Q: The target is the anti-sigma F factor antagonist from Bacillota: MEFSMDILKNYLIVKLKGELDHHTSEDVRKKIDQQYYNNNLMNIILDLRGLSFMDSSGIGLIIGRYRNCKERKGRVFIVSTNPYIDRILKMSGLLKIINIYSSIDEAIKD

The starting minibinder is: SQEEALEALKEFEGDADFLLDVAEKAVKAGNKKKGKRILDNLLHLMDNLIKSVEEAGYDVDAIKSYRKELVKRAKKILSQ

Predicted complex (target, then binder):
């Protein structure tokens, strides 16, 4: 698992590459939270286009970040073009509360 | 409503068919581990649907019957 983070205005942009599972989710969660709170940000964009696999730990990571952002009246945005990941997100119920976009630019415009 | 629960199952069946196909293709390509992880995800999602319908107070017999069918299909895929 590799991931990178950038800050744009009040957005934390997180790009994930590889597998988001029980082995990788805790480290990703900790590093996201450090950057998000230390920089007093409001919004998180999760770019999942580099993911090849995701399980319930990845779903939990997304839900937790949604709750964190909501407490500050901020939002979580998902960027994905992978049919497998999109189906997992749909079946988990996450798309009822978080919108999905095909690019970072489209997520920021919304 | 019980109608909404049946519609949720119907939608789940379509999504499950997609995941079963992805898992089967992984197994046929020699990656049984990836196939098993996808099928484990599917069964976890199935159990979440059952829990949600039960918590809403609706009948889960059809959903549990479908779960049994999913397990059979998963075992067949992994036996290839």
């Amino acid at each position: 698992m590799e991931f990178s983070m950038d800050i744009l205005k009040n957005y934390l942009i997180v790009k994930l590459k590889g597998e988001l599972d029980h082995h990788t989710s805790e480290d990703v969660r900790k590093k996201i939270d450090q950057q998000y709170y230390n920089n007093n940000l409001m919004n998180i964009i999760l770019d999942l286009r580099g993911l090849s696999f995701m399980d319930s730990s990845g779903i939990g990571l997304i839900i937790g970040r949604y709750r964190n952002c909501k407490e500050r009246k901020g939002r979580v945005f998902i960027v994905s073009t992978n049919p497998y990941i999109d189906r997992i997100l749909k079946m988990s119920g996450l798309l009822k509360i978080i919108n999905i976009y095909s690019s970072i630019d489209e997520a920021i415009k919304d | 409503s019980q109608e909404e629960a049946l519609e949720a199952l119907k939608e789940f069946e379509g999504d499950a068919d997609f995941l079963l196909d992805v898992a089967e293709k992984a197994v046929k390509a020699g990656n049984k581990k990836k196939g098993k992880r996808i099928l484990d995800n599917l069964l976890h999602l199935m159990d979440n649907l059952i829990k949600s319908v039960e918590e809403a107070g609706y009948d889960v017999d059809a959903i549990k019957s479908y779960r049994k069918e999913l397990v059979k299909r998963a075992k067949k895929i992994l036996s290839q």

A: All structures and binding outcomes here are computed, and none has been checked by experiment.

Q: What comes of changing the binder's glutamate 11 to proline, aspartate 15 to lysine and histidine 44 to glycine?

A: The variant underperforms the start badly in silico and has no reliable pose. In the binder's first helix, Glu11 forms a salt bridge with target Lys90, and Asp15 with both Arg87 and Lys90. Lysine probably repels these partners, while proline and glycine tend to destabilize helices.

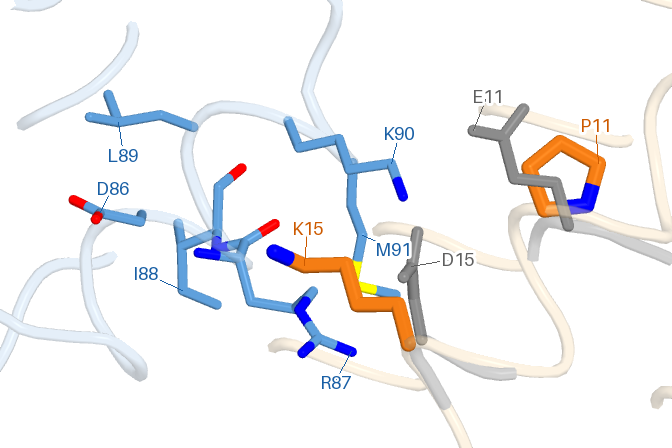
Lysine 15 and proline 11 are overlaid on the earlier pose near target Arg87 and Lys90, with old side chains gray, new ones orange and target residues blue. Here and below, any dashes link polar atoms that lie close in one sampled model; some don't hold up in repeat predictions, and the text doesn't count them.

Q: And aspartate 15 to glutamate, leucine 19 to methionine and valine 22 to isoleucine?

A: It is a far poorer predicted binder. Glu15 keeps both salt bridges, and position 22 still just grazes target Tyr84. But where Leu19 touches target Tyr84, Ile88 and Met91, methionine reaches only Met91, suggesting that branched leucine fits this hydrophobic patch better.

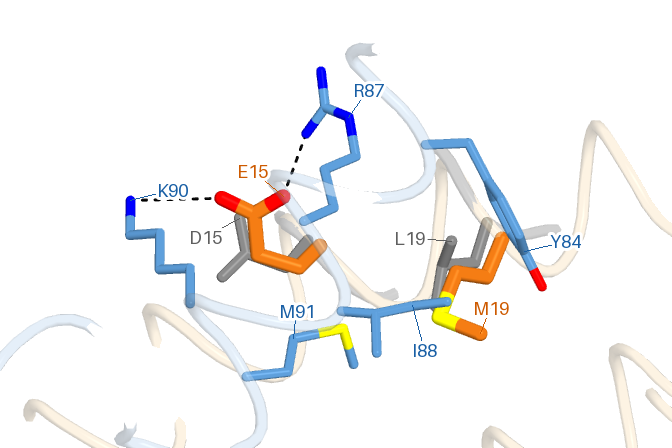
Glutamate 15 and methionine 19 appear with target Tyr84, Arg87, Ile88, Lys90 and Met91.

Q: What about phenylalanine 18 to tyrosine, leucine 19 to lysine and leucine 45 to glutamate?

A: That comes out far behind in the prediction, with no dependable placement. Phe18 normally lies against target Pro83, Tyr84 and Arg87, and Leu45, in the second helix, against target Met91 and Ser92. Burying charges in place of two leucines is probably costly.

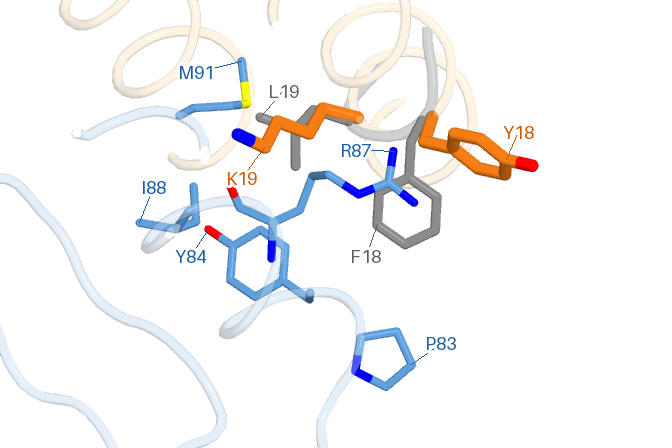
Tyrosine 18 and lysine 19 are superimposed on the earlier pose beside target Pro83, Tyr84 and Ile88.

Q: How do leucine 19 to methionine, arginine 37 to valine and asparagine 41 to leucine fare?

A: They are inferior by the score. Met19 again reaches only target Met91. Val37 keeps target Phe53 but loses arginine's salt bridges to Glu19 and Asp21 in a target loop. Leu41 trades hydrogen bonds to target Tyr84 and the Met54 backbone for packing against Ser56 and Ile88, so its own effect is unclear.

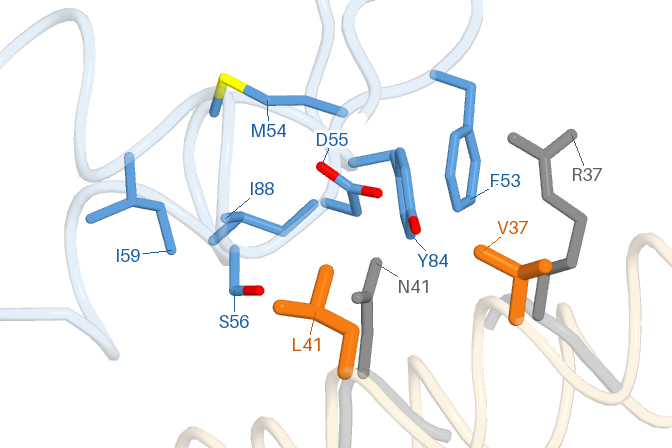
Leucine 41 and valine 37 are shown with target Phe53, Asp55, Ser56 and Ile88.

Q: Phenylalanine 18 to asparagine with arginine 37 to lysine?

A: The pair underperforms in silico. Asn18 hydrogen-bonds to target Arg87 but gives up Pro83 and Tyr84, whose rings probably suit a nonpolar neighbor. Lys37 retains target Glu19 and Phe53 but loses Asp21.

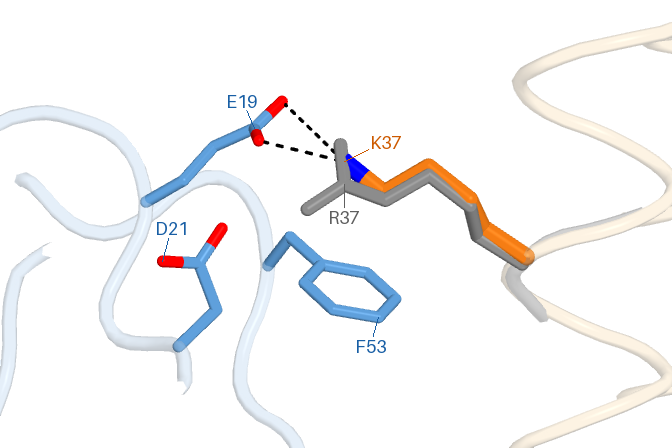
Lysine 37 is drawn with target Glu19, Asp21 and Phe53.

Q: What follows from leucine 42 to histidine and leucine 45 to aspartate?

A: A much poorer predicted binder, whose pose is uncertain. Leu42 only brushes target Met91, whereas Leu45 rests against it. Polar replacements, especially a charged one, probably suit that greasy side chain poorly.

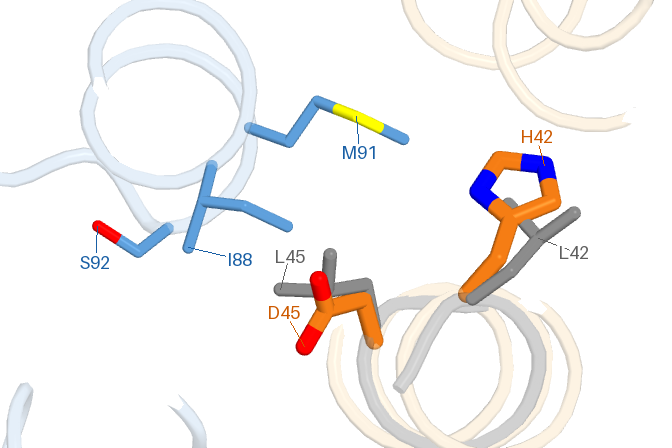
Aspartate 45 and histidine 42 are laid onto the earlier pose near target Ile88, Met91 and Ser92.

Q: And phenylalanine 18 to alanine with leucine 45 to isoleucine?

A: This comes out behind in the prediction. Ala18 touches only target Arg87, and Ile45 keeps Met91 while exchanging Ser92 for Ile88. The lost aromatic surface is a plausible cause, though the two effects cannot be separated.

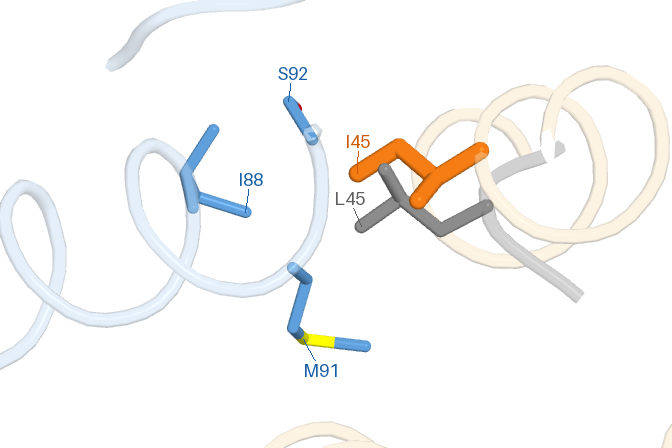
Isoleucine 45 appears with target Ile88, Met91 and Ser92.

Q: What of arginine 37 to phenylalanine and leucine 45 to glutamine?

A: By the score it is greatly inferior, and no convincing complex emerges. Phenylalanine cannot form salt bridges with the target's acidic loop, and glutamine would bring a polar amide to target Met91.

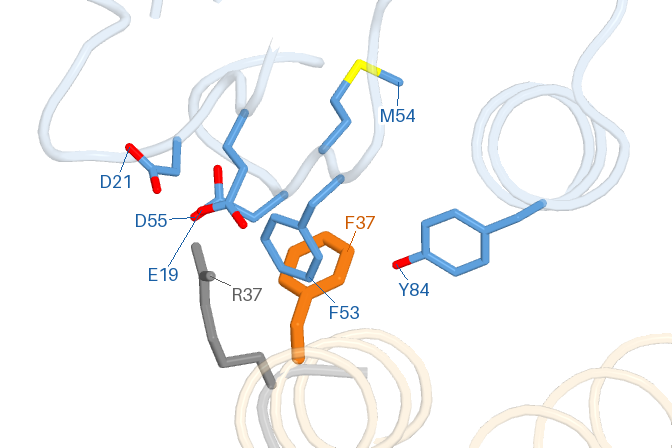
Phenylalanine 37 is overlaid on the earlier pose near target Glu19, Asp21 and Phe53.

Q: Glutamate 11 to glutamine, aspartate 15 to tryptophan and phenylalanine 18 to tyrosine?

A: The variant underperforms heavily in silico, without a trustworthy pose. Both negative charges facing target Arg87 and Lys90 disappear, and tryptophan may also crowd the site. The part played by tyrosine's hydroxyl is unknown.

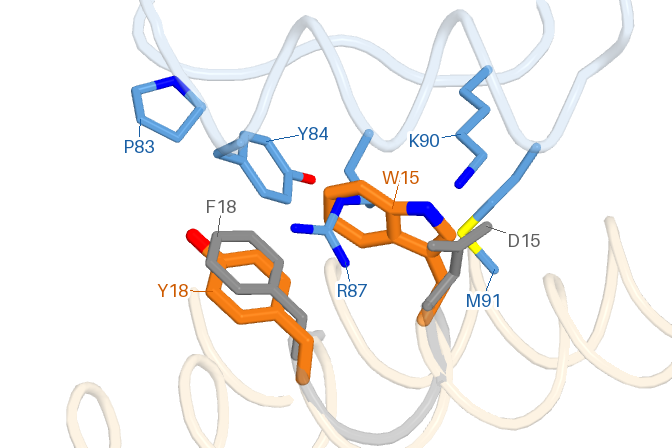
Tryptophan 15 and tyrosine 18 are superimposed on the earlier pose beside target Tyr84, Arg87 and Lys90.

Q: How about arginine 37 to lysine with histidine 44 to aspartate?

A: It comes out about level in the prediction, so the start remains the incumbent. Lys37 holds target Glu19 and Phe53 without Asp21, and neither residue at 44 makes steady contact. The binder's Glu11 also loses its bridge to target Lys90. Apparently some salt bridges are dispensable, and the earlier Lys37 variant probably suffered more from losing Phe18.

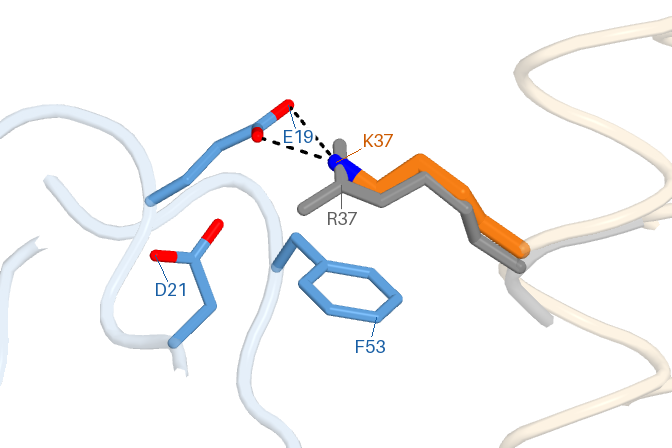
Lysine 37 is shown beside target Glu19, Asp21 and Phe53.

Q: And glycine 14 to glutamine, arginine 37 to phenylalanine and isoleucine 38 to serine?

A: Predicted binding is far poorer, and the pose is unresolved. Gly14 only skims target Arg87, but Ile38 leans on target Tyr84. Small, polar serine probably covers that ring poorly, while position 37 again loses its charge.

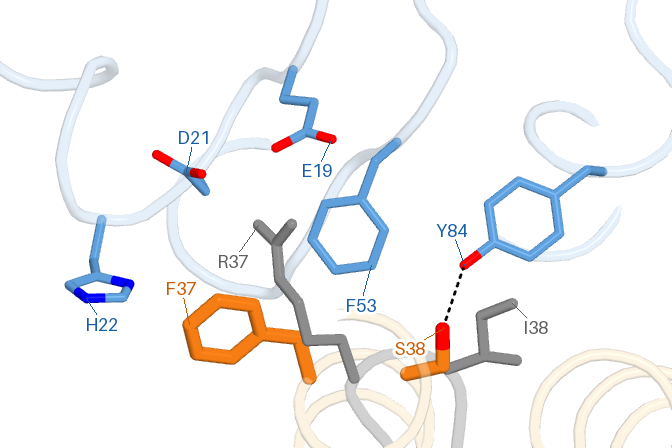
Phenylalanine 37 and serine 38 appear with target Glu19, Asp21, Phe53 and Tyr84.

Q: What happens with asparagine 41 to tyrosine and leucine 45 to alanine?

A: The result is inferior by the score. Tyr41 replaces asparagine's hydrogen bonds with packing against target Ile88 and a bond to its backbone. Ala45 keeps target Met91 but loses Ser92. The binder's Val22 and Leu42 now pack against the target, apparently without making up the loss.

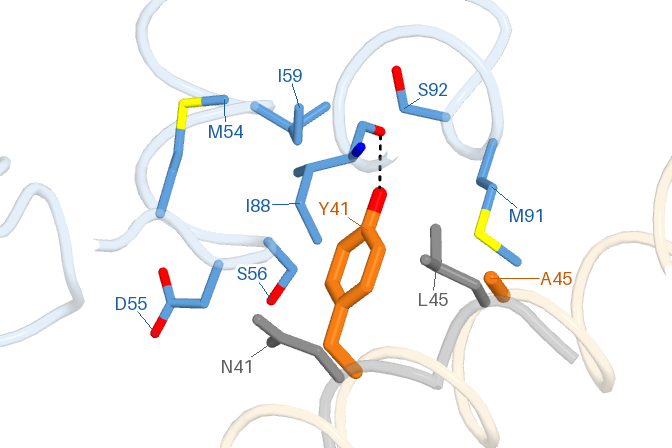
Tyrosine 41 and alanine 45 are drawn with target Asp55, Ile88, Met91 and Ser92.

Q: Glutamine 2 to proline with histidine 44 to phenylalanine?

A: This outperforms the start in silico and becomes the incumbent, carrying both substitutions forward. Phe44 settles against target Ser56, where histidine had no steady contact, plausibly extending the buried surface. Position 2, at the start of the first helix, has no lasting contact either way, though proline could still contribute.

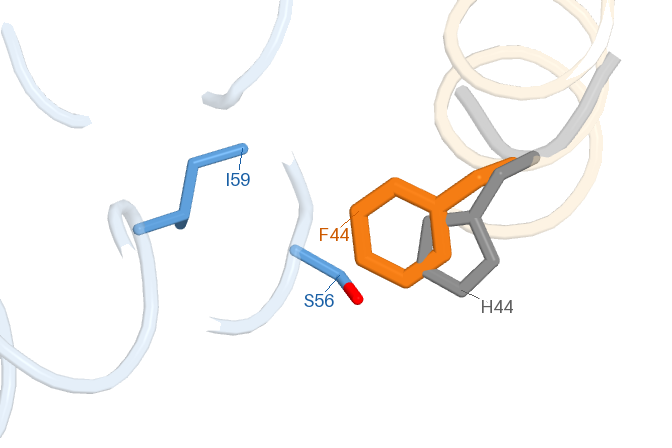
Phenylalanine 44 is shown with target Ser56 and Ile59.

Q: What about alanine 16 to leucine, leucine 19 to methionine and leucine 45 to arginine?

A: It comes out far behind the incumbent in the prediction, with no reliable pose. All three positions border target Met91, although Ala16 only grazes it. Added bulk at 16 and a charge at 45 may disrupt the packing there.

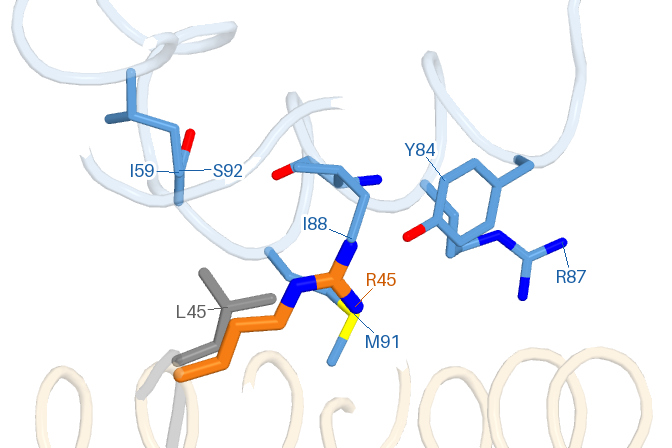
Arginine 45 is laid onto the earlier pose near target Ile88, Met91 and Ser92.

Q: And phenylalanine 12 to histidine, phenylalanine 18 to valine and leucine 45 to glutamine?

A: That is a much poorer predicted binder, with uncertain placement. Phe12 and Leu45 both pack against target Met91, so two of its neighbors turn polar. Valine is also probably too short to span the surface Phe18 covers.

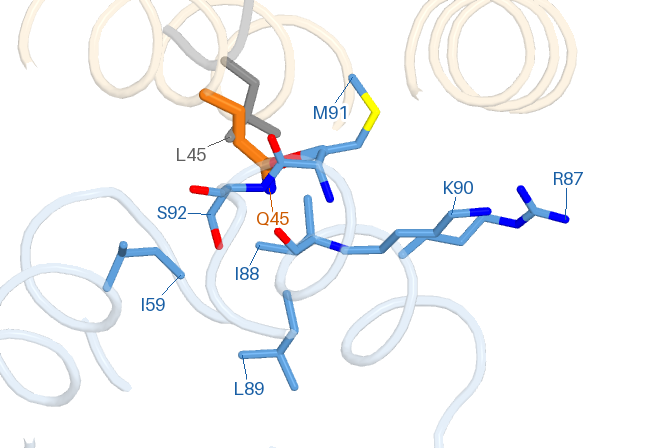
Glutamine 45 appears with target Ile88, Met91 and Ser92.

Q: How do aspartate 15 to glutamine, arginine 37 to alanine and phenylalanine 44 to tyrosine do?

A: They underperform by a wide margin in silico. Gln15 hydrogen-bonds to target Arg87 but forms no salt bridge, Ala37 keeps only target Phe53, and Tyr44 still touches target Ser56. Losing charge pairs on both helices is the likeliest explanation.

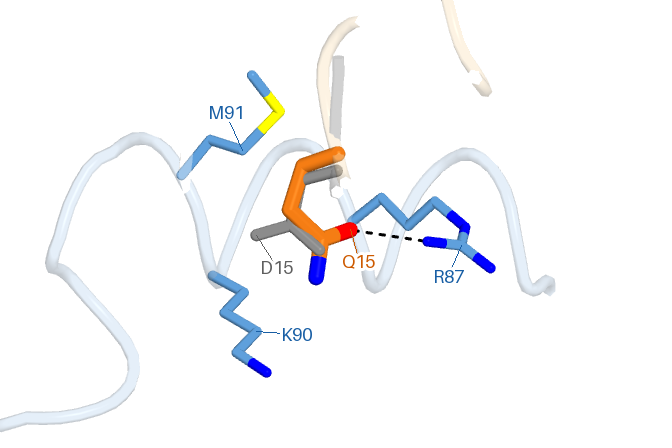
Glutamine 15 is drawn with target Arg87, Lys90 and Met91.

Q: Lysine 34 to methionine, asparagine 41 to isoleucine and lysine 76 to alanine?

A: The variant is superior by the score, and all three enter the new incumbent. Met34 packs against target Phe53, where lysine had no steady contact. Ile41 gives up the hydrogen bond to the target's Met54 backbone, keeps Asp55 and adds Ser56 and Ile88. Position 76, in the third helix, makes no steady contact. Extra hydrophobic packing probably helps, but Leu41 made the same contacts in a losing variant, so Ile41 cannot be credited alone.

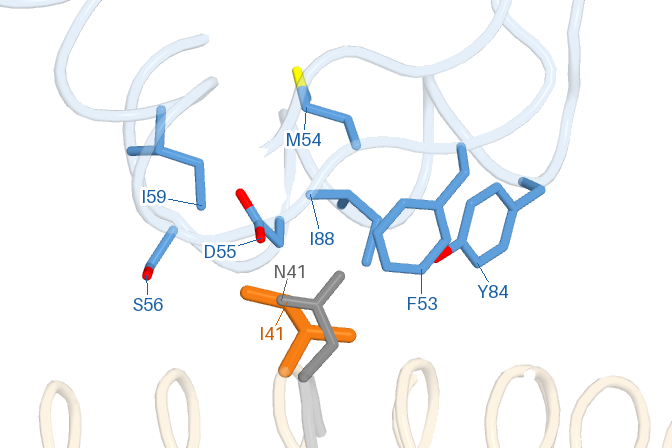
Isoleucine 41 is shown with target Met54, Asp55, Ser56 and Ile88.

Q: What of glutamate 11 to glutamine, phenylalanine 12 to lysine and methionine 34 back to lysine?

A: It comes out well behind in the prediction. Gln11 touches target Lys90 without a salt bridge, Lys12 swaps packing on target Met91 for a hydrogen bond to its backbone, and Lys34 leaves target Phe53. The polar bond apparently cannot offset these losses.

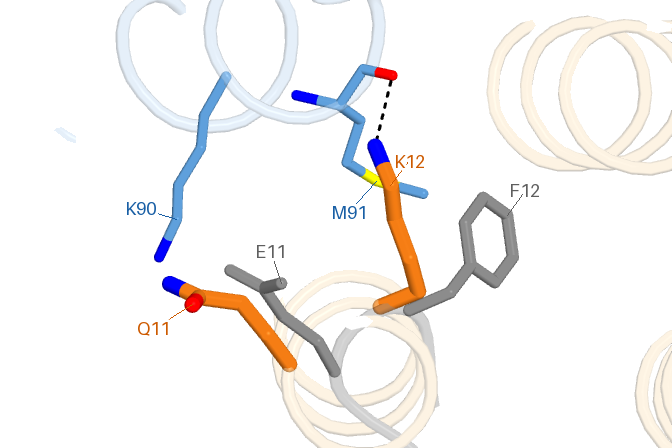
Lysine 12 and glutamine 11 appear with target Lys90 and Met91.

Q: And phenylalanine 12 to tyrosine, isoleucine 38 to valine and leucine 45 to isoleucine?

A: This is far inferior by the score. Tyr12 still meets target Met91, Val38 still meets Tyr84, and Ile45 loses only Ser92. The contacts do not explain so large a drop, though exact shape may matter.

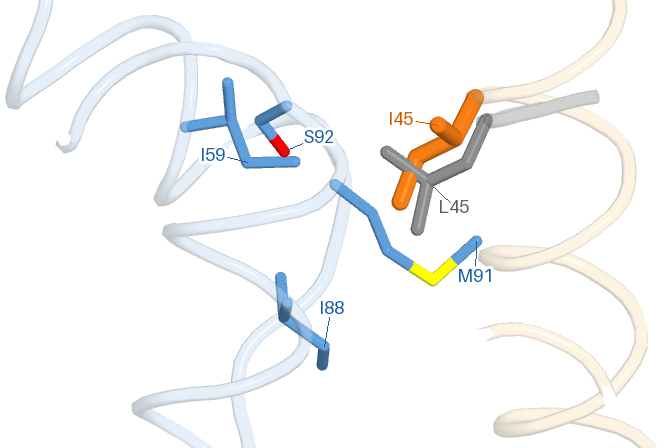
Isoleucine 45 is drawn with target Ile88, Met91 and Ser92.

Q: Which design is best overall?

A: The incumbent with Pro2, Met34, Ile41, Phe44 and Ala76 is a far better predicted binder than the start, with a confidently modeled interface. Its sequence is: SPEEALEALKEFEGDADFLLDVAEKAVKAGNKKMGKRILDILLFLMDNLIKSVEEAGYDVDAIKSYRKELVKRAKAILSQ

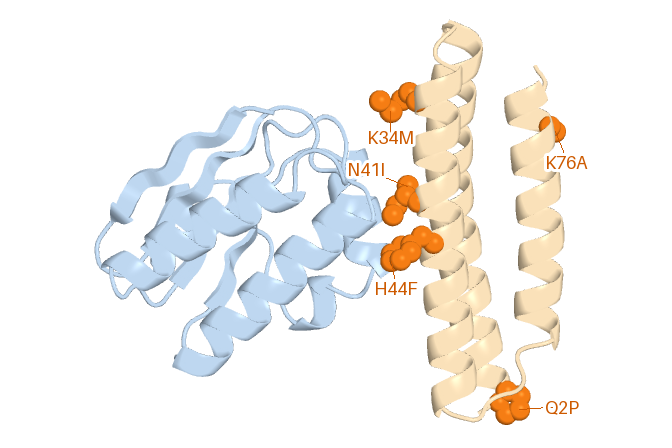
The final complex shows the target in pale blue, the binder in pale orange and the substituted side chains as orange spheres.

Q: What does this target want from a binder?

A: The predictions favor a hydrophobic center: the binder's Phe12, Phe18, Leu19, Ile38 and Leu45 covering the target's helical surface around Tyr84, Ile88 and Met91. They also favor nonpolar side chains that extend it, with Met34 against target Phe53, and Ile41 and Phe44 against target Ser56.

Complementary charges flank this center. Acidic binder residues at 11 and especially 15 face target Arg87 and Lys90, while a basic residue at 37, arginine or possibly lysine, meets the loop bearing target Glu19 and Asp21.

The predictions argue against removing those charges, putting polar or charged residues in place of the central hydrophobic ones, or shrinking Phe18. Even conservative swaps at 19 and 45 appear only in losing variants. Because substitutions always come in groups here, each single-position preference remains an inference.